The starting design is a 94-residue helical minibinder, and its target is a NUDIX hydrolase from Luteimonas. Every structure and binding effect described here is predicted by computation, not measured.

Target: MAKPTVAGPPVVNERGERLLAFHAAHASPPPRPADFALVLASRGSQVLLVRNARRGLWELPGGWIEPGEAAEHCALRELHEESGYRATALRALGWIGIAGTATGNGAPSTGAIFAARIDGEHAFLAGDEISDAALWLPAALPPDTSAIDAWLVARLAMPE

Starting binder: GFTPEEEALIEAAAAFLPPEQAAIVRRYLAMSKEEQREFYATASEEDINRLEDAFRGFMIALKAVLEALREIDGPGSEPSRRRRALFRRVSLDQ

Backbone model:
């Protein structure tokens, strides 16, 4: 696998995590199974972000893929748990590799990235871990959006 | 508190981490919920970042441990359900 996946200046979020790689769904799979899933959920031209209660940052919905759970199931579960939305369709957009400051066994974590449409009704239930959920235009994300998530929105939300 | 089985699983996963990161994970998991909230309210950004980086490695290792045991015990078994619940319980994401 000797192809460039991210060009330009490093993308580093507020945690010091670095975006190492991005692979579009039709290019090649990541070298290892995904550890987490993220969902680019949209209604019309707007994308859904959720606000992390601990850090106060806006992020894409998502989370760790549980033992025995398919990445697609994780994406839909996390979307519903964090925002109340259910989606009827899910499309793989690609994978990312990210690293923090740790280099243990050296493997970065791998995230599976999905697109979803928010077509149904929902009830948002503000909770202890997610303080808000809202739709945003990709060109006008809140300034406290996590930098890797903002990069993904800018790169992947533009088909509309 | 964790049961002895849960502690053994946590220790098996922590063994894959560098010692400093394993210590960070153990310290945090030994905290009460109130102590965990106080940590996030008062710790430096650098210390929070170290915690979260350590937990990234920990969750990856824990999942590998639990997947191996799931293959032995079978999906949907009571031990596999308890281990999945442990995975969610120790996650920093809520």
């Amino acid at each position: 696998m000797a192809k460039p996946t991210v060009a330009g200046p490093p993308v580093v979020n507020e945690r010091g995590e670095r975006l190492l790689a991005f692979h579009a769904a039709h290019a090649s799979p990541p070298p290892r199974p995904a550890d987490f899933a993220l969902v680019l959920a949209s209604r019309g031209s707007q994308v859904l972000l959720v606000r992390n209660a601990r850090r106060g940052l806006w992020e894409l919905p998502g989370g760790w893929i549980e033992p025995g759970e398919a990445a697609e199931h994780c994406a839909l579960r996390e979307l519903h748990e964090e925002s109340g939305y259910r989606a009827t369709a899910l499309r793989a957009l690609g994978w990312i590799g990210i690293a923090g400051t740790a280099t243990g066994n050296g493997a970065p974590s791998t995230g599976a990235i999905f697109a979803a449409r928010i077509d149904g009704e929902h009830a948002f239930l503000a909770g202890d871990e997610i303080s808000d959920a809202a739709l945003w235009l990709p060109a006008a994300l809140p300034p406290d959006t996590s930098a890797i998530d903002a990069w993904l929105v800018a790169r992947l939300a533009m088909p509309e | 508190g964790f049961t002895p089985e849960e502690e053994a699983l946590i220790e098996a996963a922590a063994a894959f981490l560098p010692p400093e990161q394993a210590a960070i994970v153990r310290r945090y998991l030994a905290m009460s919920k109130e102590e965990q909230r106080e940590f996030y309210a008062t710790a430096s950004e650098e210390d929070i970042n170290r915690l979260e980086d350590a937990f990234r490695g920990f969750m990856i290792a824990l999942k590998a441990v639990l997947e191996a045991l799931r293959e032995i015990d079978g999906p949907g078994s009571e031990p596999s359900r308890r281990r999945r619940a442990l995975f969610r319980r120790v996650s920093l994401d809520q």

The binder lays helix 4 across the target, with E52 paired to the target's R15 and R55, and R56 to its E17. From helix 5, binder F87 rests against target W64, E66 and P67, while R84 and R88 form salt bridges with E66. A short C-terminal tail follows.

## Round 1: P18L and L92F

The model suggests that P18L with L92F leaves affinity far lower than before. Binder P18 has no lasting target contact, and L92 hydrogen-bonds through its backbone to target R54. The variant cannot be placed reliably, so neither a loosened loop nor a bulkier tail can be singled out.

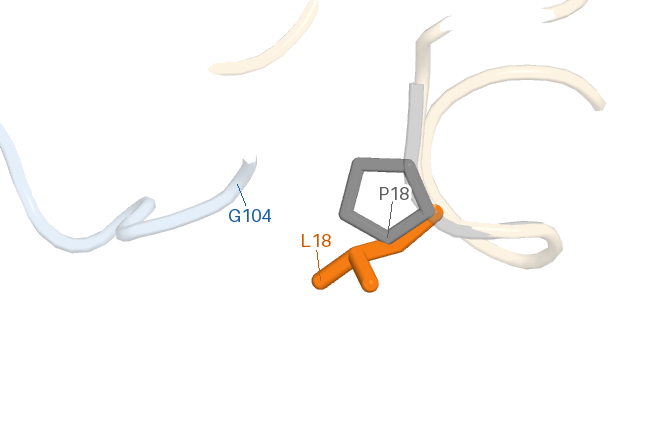
P18L overlaid on the earlier pose near target G104, with the old side chain gray, the new one orange and target residues blue. Each close-up shows one of several predicted models, with close polar atoms joined by dashes; the text follows the consensus of the predictions, so the two can differ.

## Round 2: E45D

Versus the parent sequence, E45D is predicted to bind about equally well. Binder E45, on helix 4, only grazes target E14, and the shorter aspartate loses touch, apparently at little cost. The parent stays.

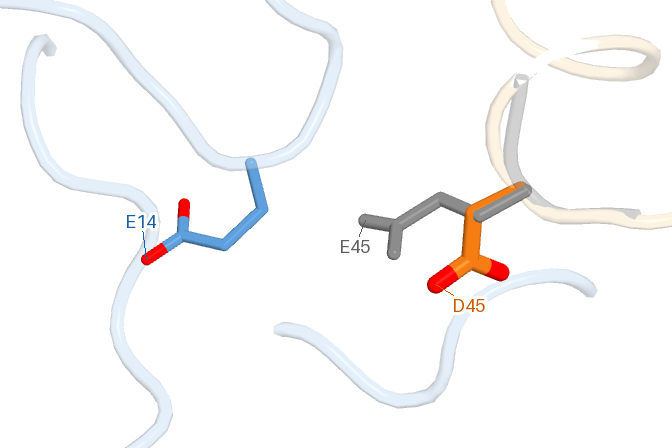
E45D beside target E14.

## Round 3: D93R

Relative to the parent sequence, D93R makes a better predicted binder. The tail's aspartate merely brushes target R54 and W64. Arginine forms salt bridges with target E59 and E82 and hydrogen-bonds to the backbone of L60 and G62. A long, positive side chain seems to suit this acidic site, outweighing the loss of binder R84's bridge to target E69. D93R is carried forward.

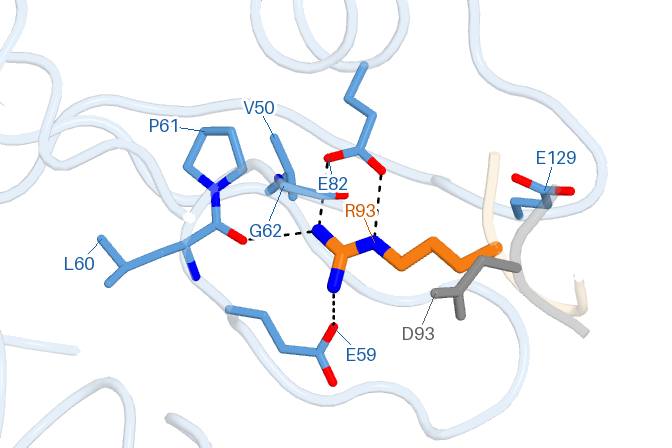
D93R with target E59, L60, G62 and E82.

## Round 4: E67V

The model suggests that E67V leaves affinity about where it was. Valine keeps this helix 4 position against target P67 but gives up a hydrogen bond to the G68 backbone. That bond looks dispensable, although binder R84 also regains target E69, which may compensate. The parent stays.

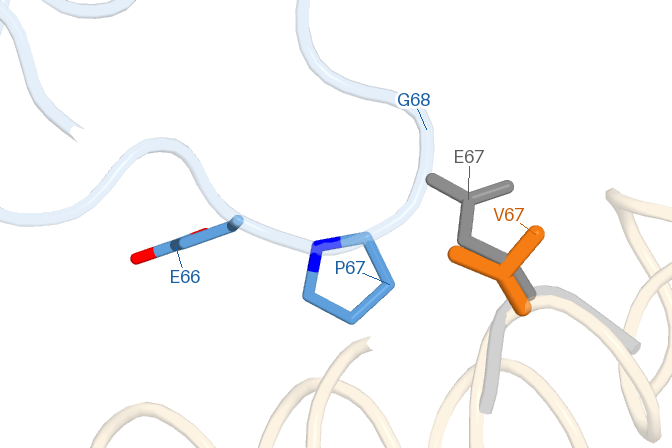
E67V with target P67 and G68.

## Round 5: S91F and R93K

Versus the parent sequence, S91F with R93K is expected to bind far worse. Binder S91 lightly touches target W64 and E129, while R93 holds the acidic site. No dependable pose emerges. Lysine keeps the charge but lacks arginine's broad hydrogen-bonding group, and phenylalanine may crowd the tail. Either could be responsible.

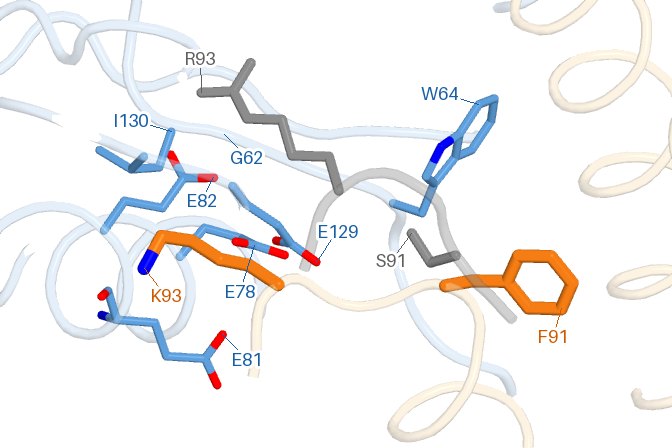
R93K and S91F overlaid on the earlier pose, with target W64, E82 and E129.

## Round 6: Y28S and R56T

Relative to the parent sequence, Y28S with R56T gives a much poorer predicted binder. Binder Y28, on helix 2, hardly meets target R54, whereas R56 bridges to E17 and lies against W64 and S109. The variant's placement is uncertain. Threonine lacks arginine's reach and charge, but removing the tyrosine could also unsettle the binder's fold.

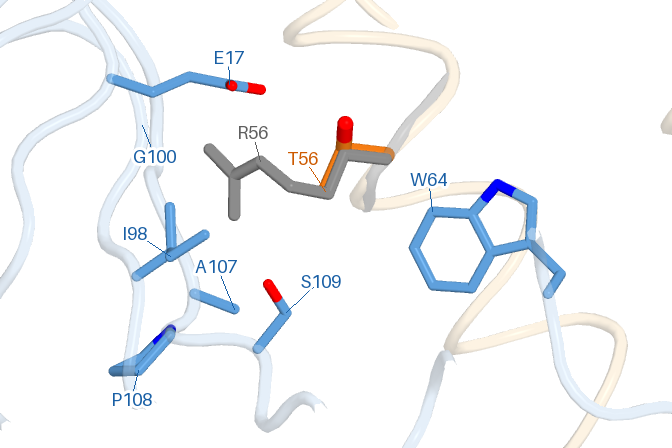
R56T overlaid on the earlier pose, with target E17, W64 and S109.

## Round 7: R84K

The model suggests that R84K leaves affinity essentially unchanged. Both side chains lie against target E66, and lysine forms a salt bridge with it. Either positive residue appears adequate here, and the parent stays.

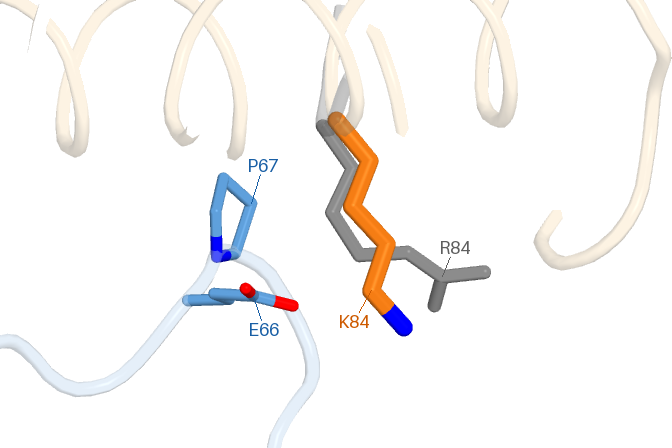
R84K with target E66 and P67.

## Round 8: P18V and N49L

Versus the parent sequence, P18V with N49L is predicted to bind about as well. Binder position 18 loses a glancing contact with target N105. On helix 4, leucine keeps N49's contact with target R15 but cannot hydrogen-bond to R55. Meanwhile, binder R84 regains target E69 and the L92 backbone bonds to target W64, possibly offsetting that loss. Neither mutation is kept.

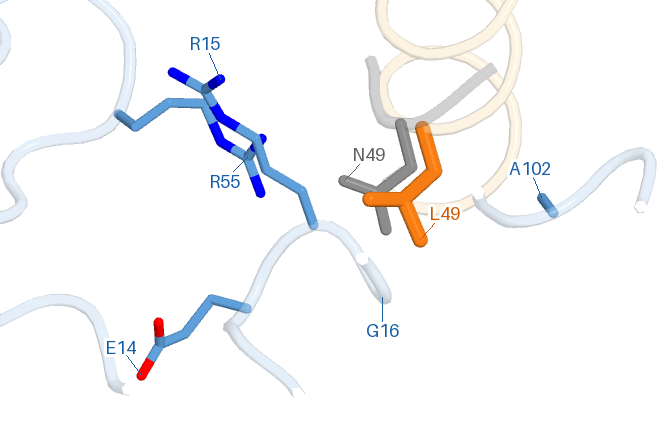
N49L with target R15 and R55.

## Round 9: I60V and K63M

Relative to the parent sequence, I60V with K63M makes a poorer predicted binder. On helix 4, I60 sits against target W64, which the smaller valine only skims. Methionine at 63 touches target E66 and P67 but loses lysine's hydrogen bond to the I65 backbone. Looser packing, the missing bond or both may explain the decline.

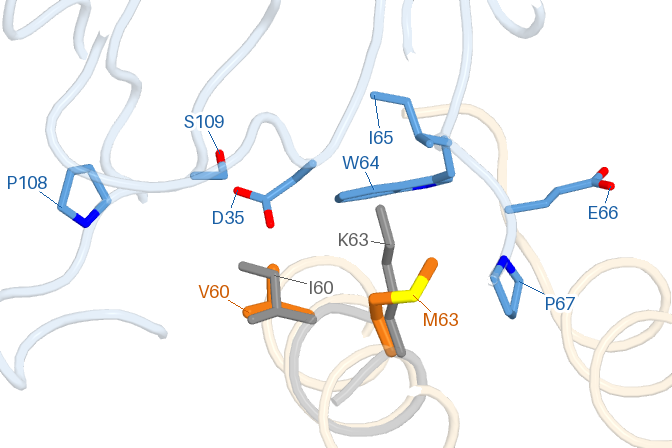
K63M and I60V with target D35, W64, I65 and P67.

## Round 10: F87N

The model suggests that F87N leaves affinity far lower than before. Binder F87 covers target W64, E66 and P67, and with asparagine there the model finds no convincing complex. A small polar side chain probably cannot replace a ring on this largely nonpolar patch.

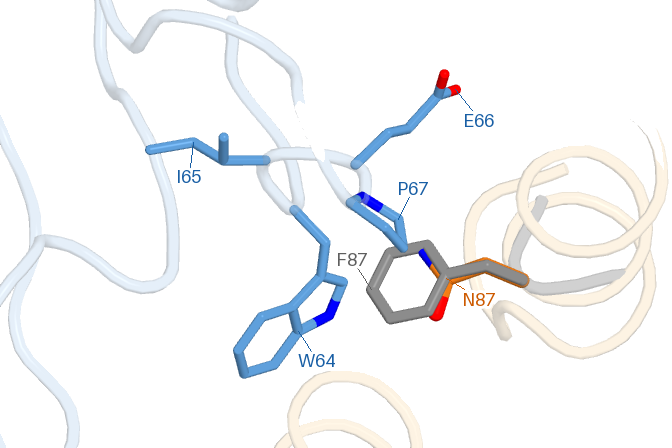
F87N overlaid on the earlier pose, with target W64, E66 and P67.

## Round 11: N49W and R56I

Versus the parent sequence, N49W with R56I is expected to bind far worse. Tryptophan contacts target R15 and G16 and hydrogen-bonds to the E14 backbone, but drops the bond to R55. Isoleucine keeps target W64 while losing S109 and the E17 salt bridge. Together with round 6, this points toward binder R56, though it is never changed alone.

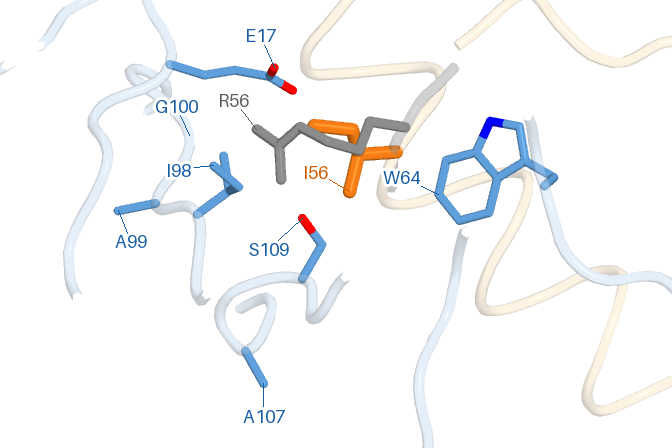
R56I with target E17, W64 and S109.

## Round 12: F87N and R93W

Relative to the parent sequence, F87N with R93W gives a far poorer predicted binder. The pair removes the ring over target W64 and the charge facing E59 and E82, and no reliable pose remains. F87N is already very costly alone, so we learn little about tryptophan at 93.

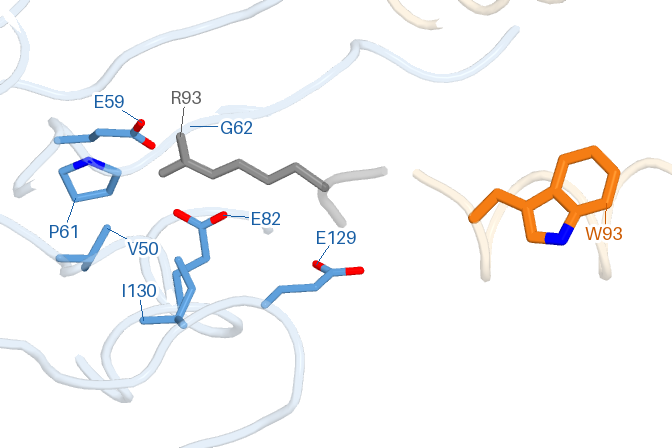
R93W overlaid on the earlier pose, with target E59, G62 and E82.

## Round 13: E45N and L92I

The model suggests that E45N with L92I leaves affinity higher than before. Asparagine removes a negative charge near target E14 but makes no stable contact. The backbone hydrogen bond at binder position 92 moves from target R54 to W64, and binder Q94 now touches target F36 and bonds through its backbone to R15. The tail may be better seated, though neither mutation can take sole credit. Both are carried forward.

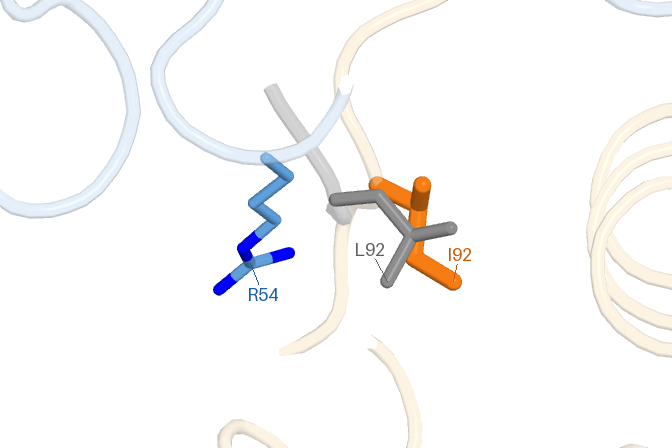
L92I beside target R54.

## Round 14: Q94R

Versus the parent sequence, Q94R is predicted to bind better. Arginine keeps glutamine's backbone bond to target R15 and its contacts with F36 and W64, adding contact with G63 and a salt bridge to E17. These gains seem to outweigh repulsion from R15. Elsewhere, binder N45 now hydrogen-bonds to target R55, and the R93 backbone to target E129. Q94R is carried forward.

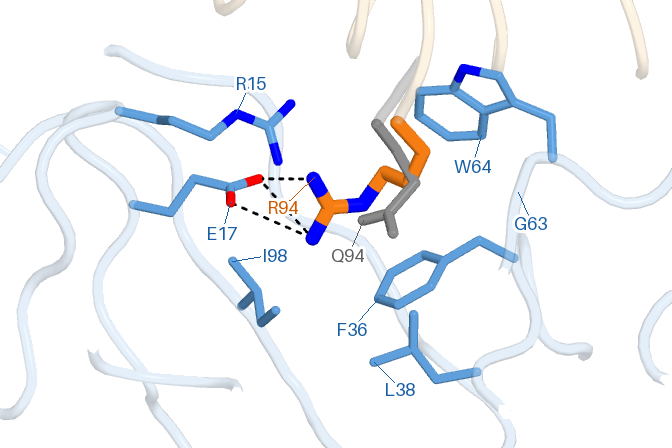
Q94R with target R15, E17, F36, G63 and W64.

## Round 15: F87L

Relative to the parent sequence, F87L makes a much poorer predicted binder. Leucine still meets target E66 and P67 but no longer reaches W64, and binder R37 loses its salt bridge to target D128. Read alongside F87N, this suggests that being hydrophobic is not enough: the ring's size and shape matter.

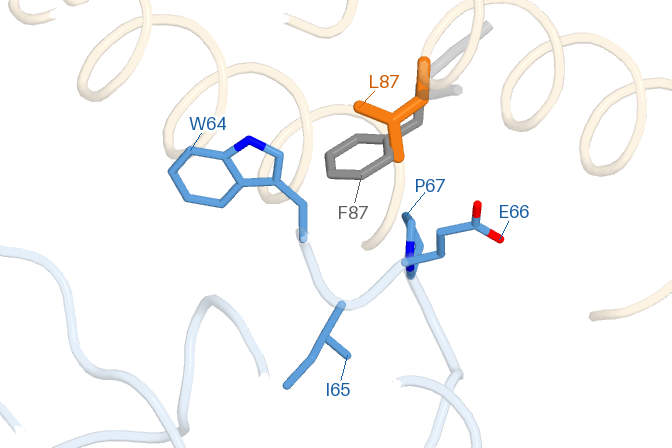
F87L with target W64, E66 and P67.

## Round 16: I48Y and I60Y

The model suggests that I48Y with I60Y leaves affinity far lower than before. On helix 4, I48 rests against target R55, which tyrosine only brushes. At 60, tyrosine keeps target D35 but trades S109 for R32. Binder N45 also loses its bond to target R55. One or both rings may be too bulky.

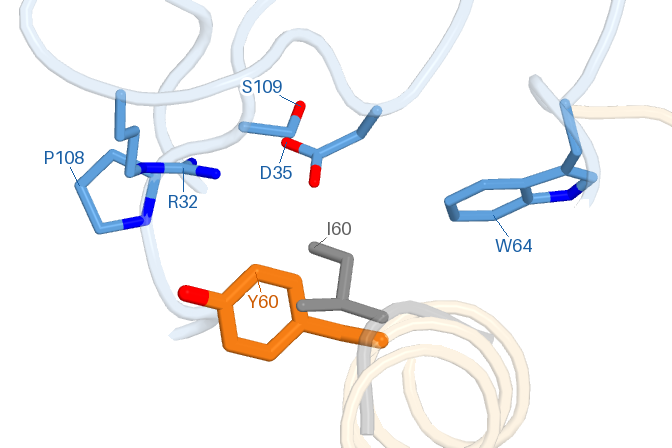
I60Y with target R32, D35 and S109.

## Round 17: Y40F and E52K

Versus the parent sequence, Y40F with E52K is expected to bind worse. On helix 3, phenylalanine preserves tyrosine's contact with target R54. Lysine at 52 replaces salt bridges to target R15 and R55 with like-charge repulsion, and binder N45 and I48 lose touch with R55. The charge reversal is the likelier cause, though it is not tested alone.

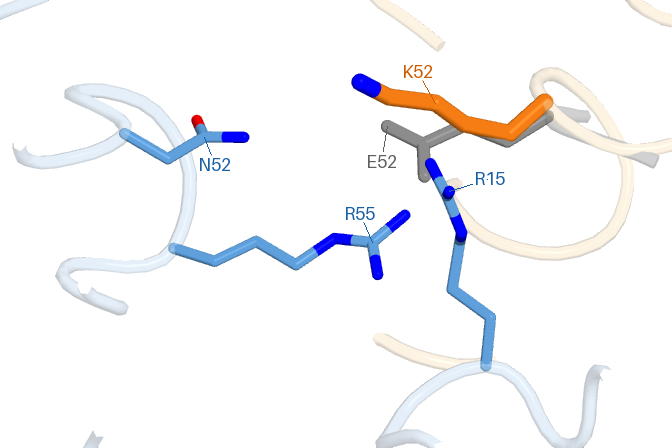
E52K with target R15, N52 and R55.

## What the target wants

The best design comes from round 14 and carries E45N, L92I, D93R and Q94R. Its interface is modelled with confidence, and its predicted binding is far better than the starting design's.

Final binder: GFTPEEEALIEAAAAFLPPEQAAIVRRYLAMSKEEQREFYATASNEDINRLEDAFRGFMIALKAVLEALREIDGPGSEPSRRRRALFRRVSIRR

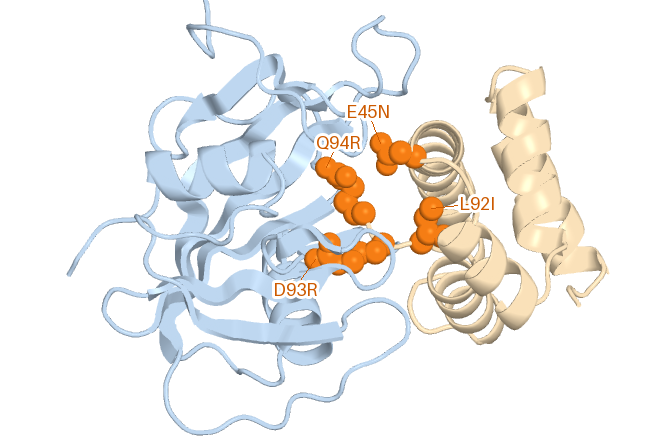
The final complex, with the target pale blue, the binder pale orange and the side chains changed from the start as orange spheres.

The predictions most clearly favor phenylalanine at binder position 87, covering target W64 and P67, and arginines in the tail: R93 for target E59 and E82, and R94 for E17 and the F36 and W64 surface.

Evidence from paired mutations is less certain. It favors an acid at binder position 52 facing target R15 and R55, arginine at 56 reaching E17, isoleucines at 48 and 60, lysine at 63 for the target's I65 backbone, and N45 together with I92. Binder positions 67 and 84 tolerate the substitutions tried.

The changes the predictions argue against are a smaller side chain at 87 and, more tentatively, replacing R56 or R93, putting a positive charge at 52, or fitting bulky rings at 48 and 60.